# Nanobody edits against a glycogen-binding domain protein

The target is an AMP-activated protein kinase glycogen-binding domain-containing protein from Verrucomicrobiota: MKWNRLRRKNMKTKGEKVYTSFELKAPSAEEVMVCGDFTEWESKARRLRRLKSGLWKATLKLPRGDHQYRFKVDGMWLNDPSCSGQIDNGLGGLNSIVTVE

The starting binder is a 117-residue nanobody: EVQLVESGGGLVQTGGSLRLSCTASGSTLSTHATGWYRQVPGTQYELVAGIRKSGRANYEDSVKGRFTISRDNAKNTLYLQMNSLKPEDTGMYYCAGNFKRGPGHSWGQGTQVTVSS

A model of the two together, with the target as the first chain:
Amino acid sequence: MKWNRLRRKNMKTKGEKVYTSFELKAPSAEEVMVCGDFTEWESKARRLRRLKSGLWKATLKLPRGDHQYRFKVDGMWLNDPSCSGQIDNGLGGLNSIVTVE
Amino acid sequence: EVQLVESGGGLVQTGGSLRLSCTASGSTLSTHATGWYRQVPGTQYELVAGIRKSGRANYEDSVKGRFTISRDNAKNTLYLQMNSLKPEDTGMYYCAGNFKRGPGHSWGQGTQVTVSS
Repeated sequence: MKWNRLRRKNMKTKGEKVYTSFELKAPSAEEVMVCGDFTEWESKARRLRRLKSGLWKATLKLPRGDHQYRFKVDGMWLNDPSCSGQIDNGLGGLNSIVTVE
Repeated sequence: EVQLVESGGGLVQTGGSLRLSCTASGSTLSTHATGWYRQVPGTQYELVAGIRKSGRANYEDSVKGRFTISRDNAKNTLYLQMNSLKPEDTGMYYCAGNFKRGPGHSWGQGTQVTVSS
């Protein structure tokens, strides 16, 4: 709730898309997807690429403002552990929040 | 409505073993991705182990080689065999499944695992 109010305040500047990186260290995972408001959640989920280090990465162009997302790791949901912003999604999980400025 | 009921937690010494069970009703485990999460209160949930519809299992690095996830489709029950337990494994263990659309799970009530030194 508090993040939604801050998000609305910060989202008044729109239009530009900015490259935004998503990373997850999951060396034992076979598939990592990022799902968020910007992918219509699972509908257009983006697959991350695995590096030799076991780090998974993708870069997406997102409009300025706050975006909610989670990772899907081998079919199971996980919030971004490196992200401090979180909001309860009412579905038995926390959504991570990235602010694109 | 999907219900998940965990059991098998308890107090065990370092090096010991426990077997967690999770019985589902209202849905079939084998048709969804399912798994075990753990949490120490006030911290984020960790995905400890997952099993896909195909039966393929995946593990968090810290438990790989010590924990085994499995499923008995006839009993609609998910298991977590935990061997060589360490104090770091202490936490509330939850069975969870990807039975809903959207970024969430159905969760059980949890079963406490406490590993003493």

The site centres on target residues R70 to W77, two strand segments joined by the D74–G75 turn, with neighbouring loops around them. Nanobody framework residues Y37 and L47 lie against target M76, while R52 and R56 in CDR2 pair with target D74 and E30, respectively. CDR3 reaches across target W77 towards W41 and L91.

The structures here, and everything said about binding, are computed rather than measured. Numbering is sequential along each chain, not an antibody scheme. Each candidate is an edited copy of the template, the best nanobody so far, and is compared with it.

1. G104L is expected to weaken binding. This CDR3 glycine only grazes target R70, W77 and L91, and with leucine the complex cannot be placed reliably. The loop may need glycine's small size or backbone freedom.

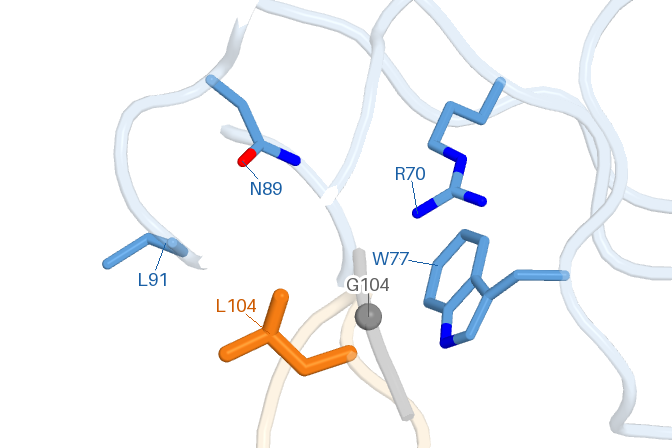
G104L beside target R70, W77, N89 and L91, with the old side chain gray, the new one orange and target residues blue. Here and below, any dashes link polar atoms that lie close in one sampled model; a bond that most other predictions lack is treated as absent in the text.

2. For A33L, the affinity prediction is a steep decline from the template. The CDR1 alanine rests against target G75 and M76, whereas leucine yields no dependable pose. There is probably too little room against the turn for a long, branched side chain.

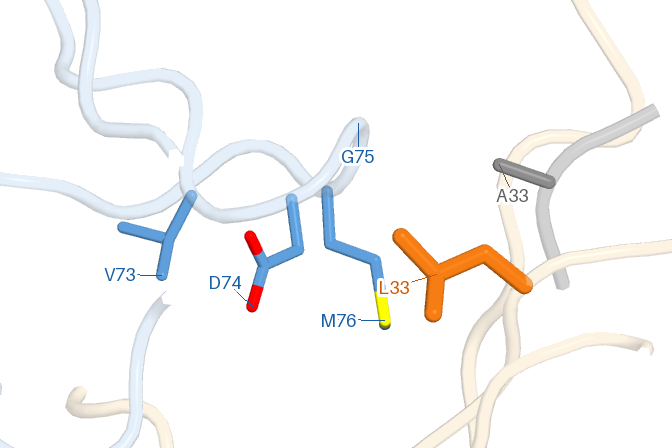
A33L with target V73, D74, G75 and M76.

3. Predicted affinity for the R101W candidate goes down. In CDR3, arginine hardly reaches target E42; tryptophan packs against it, and nanobody R52 gains a salt bridge to target E31. These added contacts do not explain the decline.

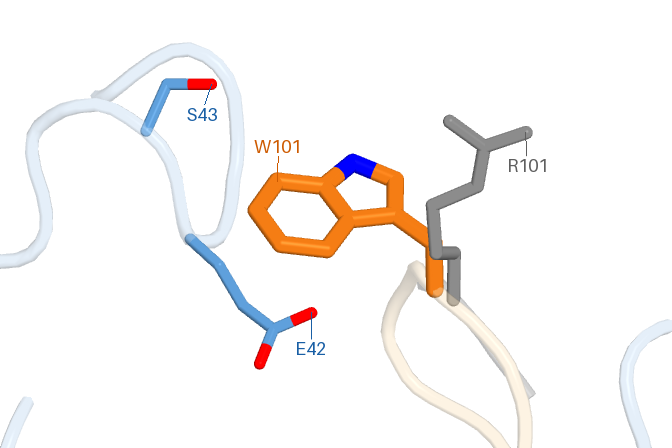
R101W with target E42 and S43.

4. When H105N is introduced, the modelled complex is weaker. The CDR3 histidine lies against target M76 and W77 and hydrogen-bonds to the W77 backbone; asparagine keeps only the W77 packing. Nanobody N58, D61 and P103 also lose contacts, so the shorter side chain may shift how the whole binder sits.

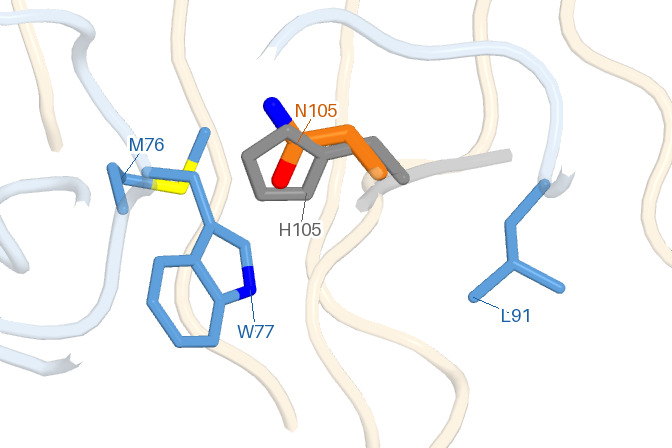
H105N with target M76, W77 and L91.

5. R101Q+G104R is expected to reduce binding. Both original CDR3 residues are at the edge of contact, R101 with target E42 and G104 with target R70, W77 and L91, and the candidate has no trustworthy pose. Crowding at 104 would fit the leucine result, but the two edits cannot be separated.

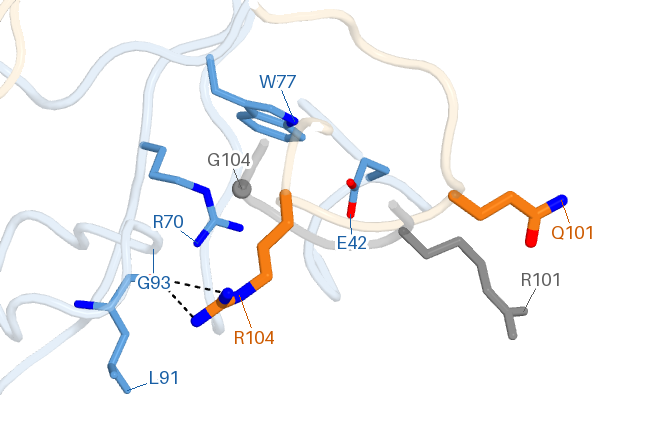
R101Q+G104R with target E42, R70, W77 and L91.

6. For N98R, predicted affinity falls below the template's. The CDR3 asparagine hydrogen-bonds to the backbone of target G75, and with arginine the binding geometry becomes uncertain. A long, charged side chain is probably a poor substitute for that short amide.

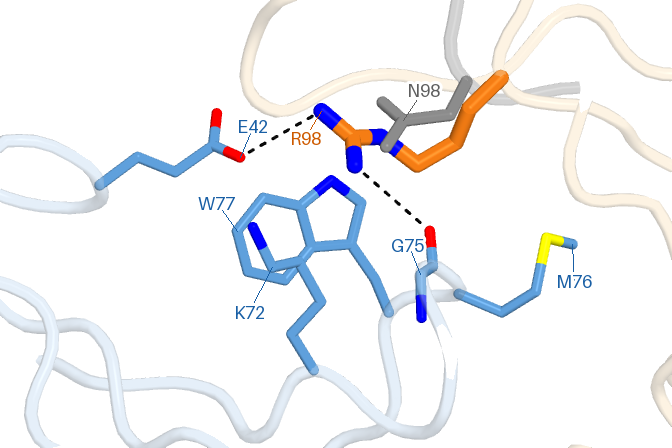
N98R with target E42, K72, G75, M76 and W77.

7. Predicted affinity for the G104A candidate drops. The added methyl turns a glancing contact with target L91 into real packing, but nanobody P103 loses its own contact with L91, and framework W107 loses its hydrogen bond to the target G92 backbone. Even one carbon seems to displace the neighbours.

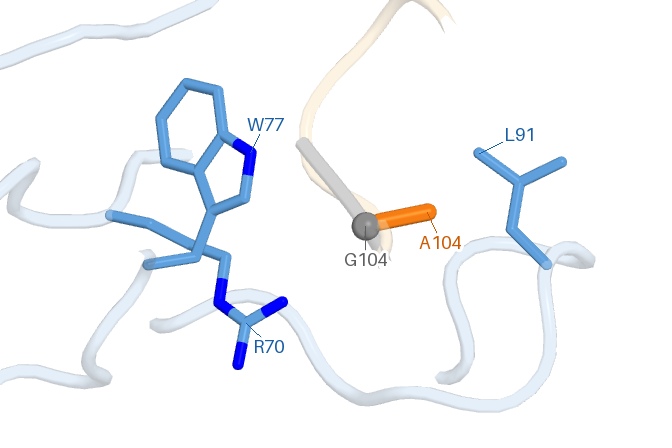
G104A with target R70, W77 and L91.

8. With A96P, the computed complex is much weaker. This alanine at the base of CDR3 only brushes target M76, and proline leaves no reliable pose. Since proline lacks a backbone NH, it may disturb the strand that supports the loop.

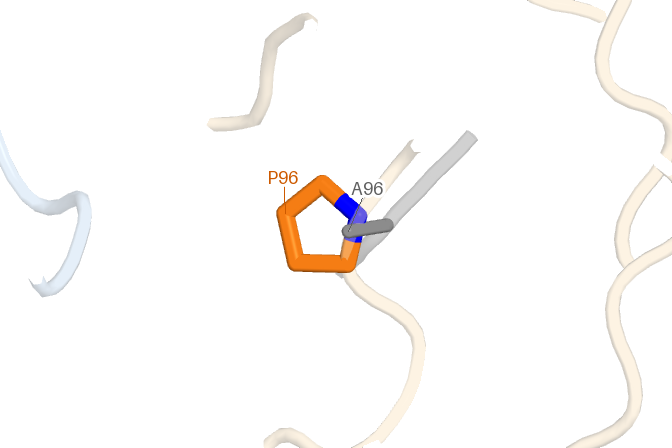
A96P, with no target residue near enough to draw.

9. A33P is expected to improve binding, and this candidate becomes the template. Proline sits against target G75 and M76 just as alanine does, so the contacts do not account for the gain. Its compact ring may fit where leucine cannot, while stiffening CDR1.

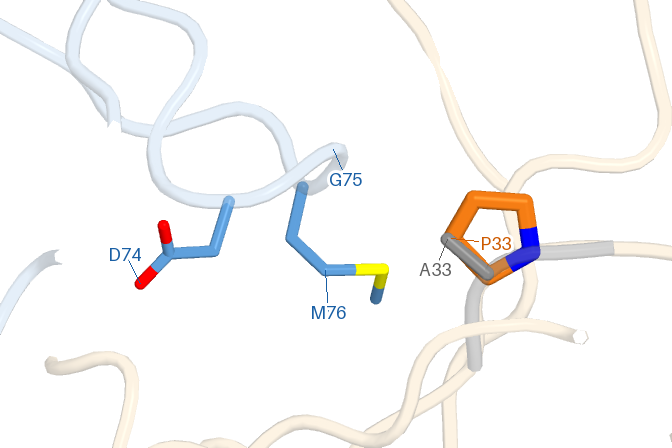
A33P with target D74, G75 and M76.

10. For N98D, the prediction is a large loss of affinity. Aspartate trades the hydrogen bond to the target G75 backbone for a salt bridge to target K72 and a hydrogen bond to W77, but it also lies close to target E42. Repulsion between the acids, or the cost of burying a charge, may outweigh the new bonds. Together with N98R, this suggests a preference for the neutral amide.

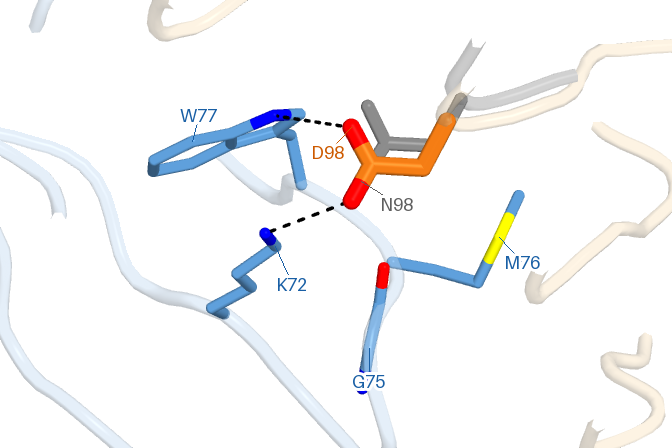
N98D with target K72, G75, M76 and W77.

11. Predicted affinity for T34S+G104S goes down. In CDR1, either residue at 34 scarcely meets target M76. Serine at 104 presses on target L91 where glycine only skims it, and nanobody W107 loses its bond to target G92. The resemblance to G104A points to position 104, though T34S may contribute.

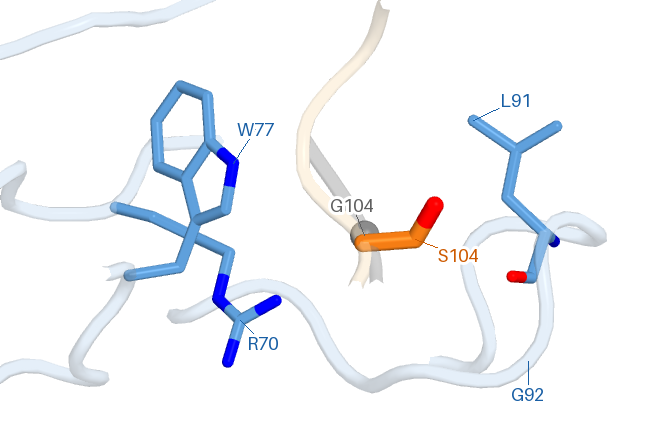
G104S with target R70, W77, L91 and G92.

12. When P103S is introduced, the modelled complex is far weaker. This CDR3 proline nestles among target W41, R70, W77 and L91, and its backbone hydrogen-bonds to R70 and N89. Serine makes backbone bonds to target R70 and W77 but none of the packing, and nanobody W107 loses its bond to target G92. The aromatic pocket appears to suit a nonpolar ring.

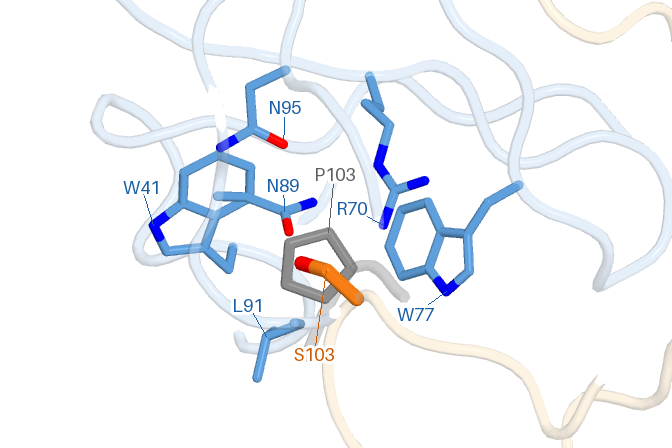
P103S with target W41, R70, W77, N89 and L91.

13. G102H is expected to weaken binding sharply. The CDR3 glycine's backbone hydrogen-bonds to target E42 and W77; histidine holds no consistent contact, and neighbouring P103 loses both its backbone bonds. New polar contacts to target K25, D74 and Q86 suggest that the nanobody shifts because the loop no longer fits.

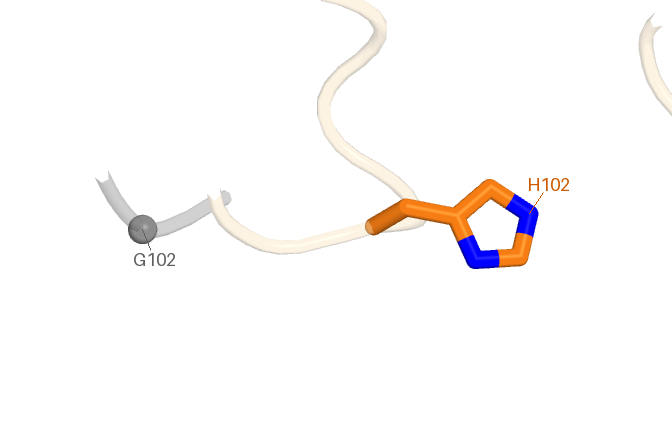
G102H, with the old binder laid onto the new pose and no target residue near enough to draw.

14. For R101P+H105Q, the prediction is improved affinity, and both edits join A33P in the template. Position 101 stays marginal to target E42. Glutamine at 105 keeps the packing on target W77, gives up the M76 contact and the bond to the W77 backbone, and moves a backbone-to-backbone bond from target G92 to L91. Nanobody P33 also eases off target G75 and M76. Proline may preorganise CDR3, or glutamine may fit better than the shorter asparagine, but neither edit can be credited alone.

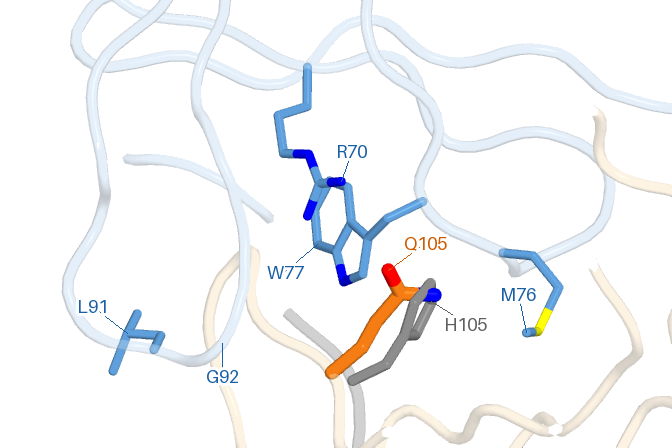
H105Q with target M76, W77, L91 and G92.

15. Predicted affinity for N58F+P103G falls a long way. In CDR2, phenylalanine extends asparagine's contact with target D74 to S28 and V73. Glycine at 103 replaces all of proline's contacts with a backbone bond to target W77, and nanobody R52, D61 and G102 lose polar contacts, despite some new packing elsewhere. Given P103S, losing the ring is the likelier cause, although N58F is not tested alone.

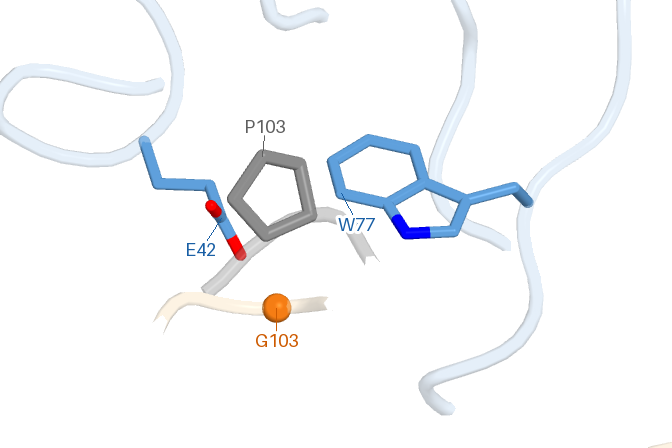
P103G with target E42 and W77, the old binder laid onto the new pose.

16. With Y59R, the modelled complex is about as tight as before, and the template stays. Either side chain at this CDR2 position only skirts target S28. Nanobody N58 gains a hydrogen bond to that serine's backbone, without evident benefit.

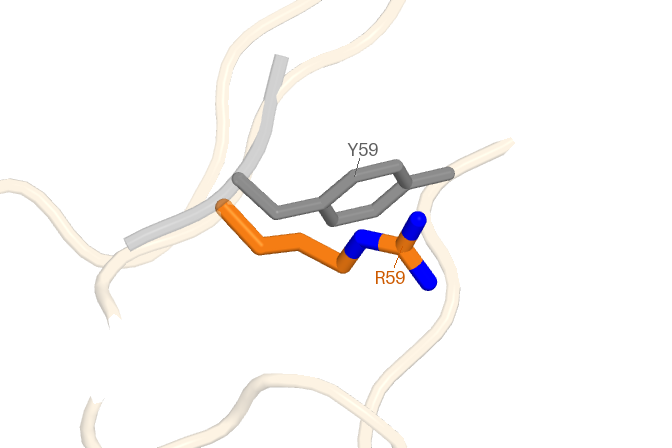
Y59R, with no target residue near enough to draw.

17. A96L is expected to weaken binding greatly. Leucine, like alanine, hardly contacts target M76. Nanobody G102 loses its bond to target E42, while nanobody P33, K100 and Q105 gain contacts. As with proline here, the damage is probably indirect, through a change in how CDR3 is supported.

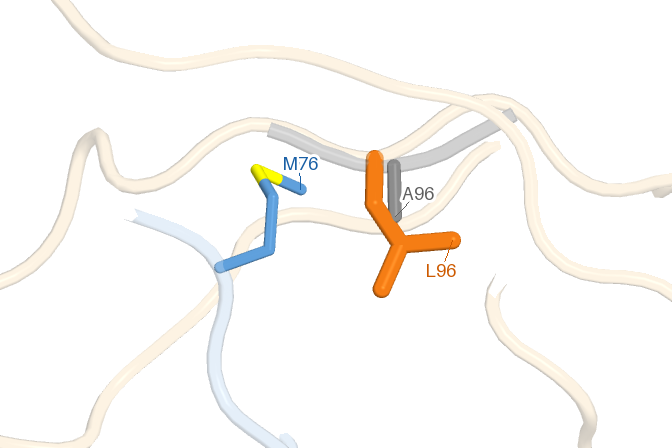
A96L with target M76.

18. For P33A, predicted affinity shows no real departure from the template, which keeps its proline. Both residues now only graze target G75 and M76. Proline's earlier advantage seems to depend on context, perhaps fading once the CDR3 edits draw this position away from the turn.

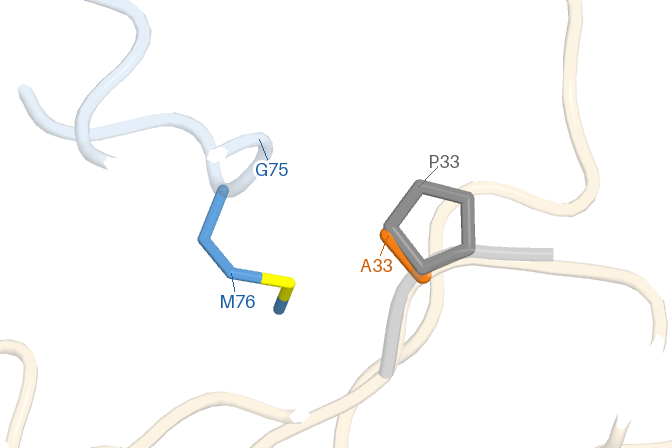
P33A with target G75 and M76.

The best design is candidate 14, carrying A33P+R101P+H105Q, with a confidently modelled interface and far better predicted binding than the start: EVQLVESGGGLVQTGGSLRLSCTASGSTLSTHPTGWYRQVPGTQYELVAGIRKSGRANYEDSVKGRFTISRDNAKNTLYLQMNSLKPEDTGMYYCAGNFKPGPGQSWGQGTQVTVSS

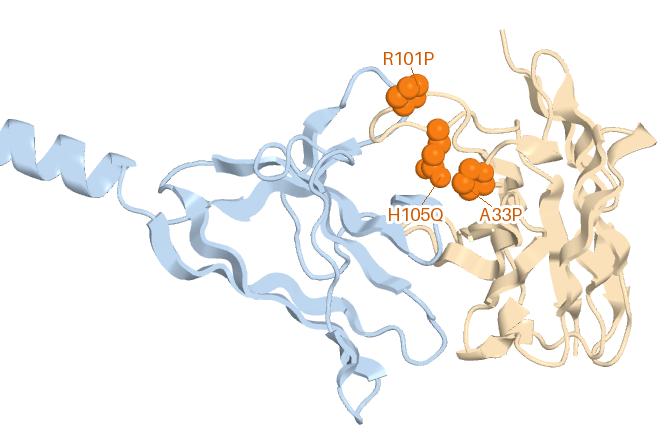
The final complex, with the target pale blue, the nanobody pale orange and side chains that differ from the start as orange spheres.

The predictions favor a binder whose CDR3 lies closely over target W77. That means proline at 103 against target W41, W77 and L91, glycine at 102 to bring the backbone within hydrogen-bonding reach, and glycine at 104. They also favor a neutral asparagine at 98 for the target G75 backbone, a small alanine at 96, and proline at 101 together with glutamine at 105. Position 33 should stay compact, as alanine or proline.

Around that loop, the modelled interface uses nanobody Y37 and L47 to cover target M76, and nanobody R52 and R56 to pair with target E30, E31 and D74. Nanobody D61 and W107 hydrogen-bond to target S28 and G92. None of these positions is edited, so their importance is inferred from contacts alone.

The predictions argue against adding side chains at 102 or 104, removing the ring at 103, placing a charge at 98, adding bulk at 33, 96 or 101, or putting proline at 96. Extra contacts offer little predicted benefit when they come at the expense of the CDR3 fit.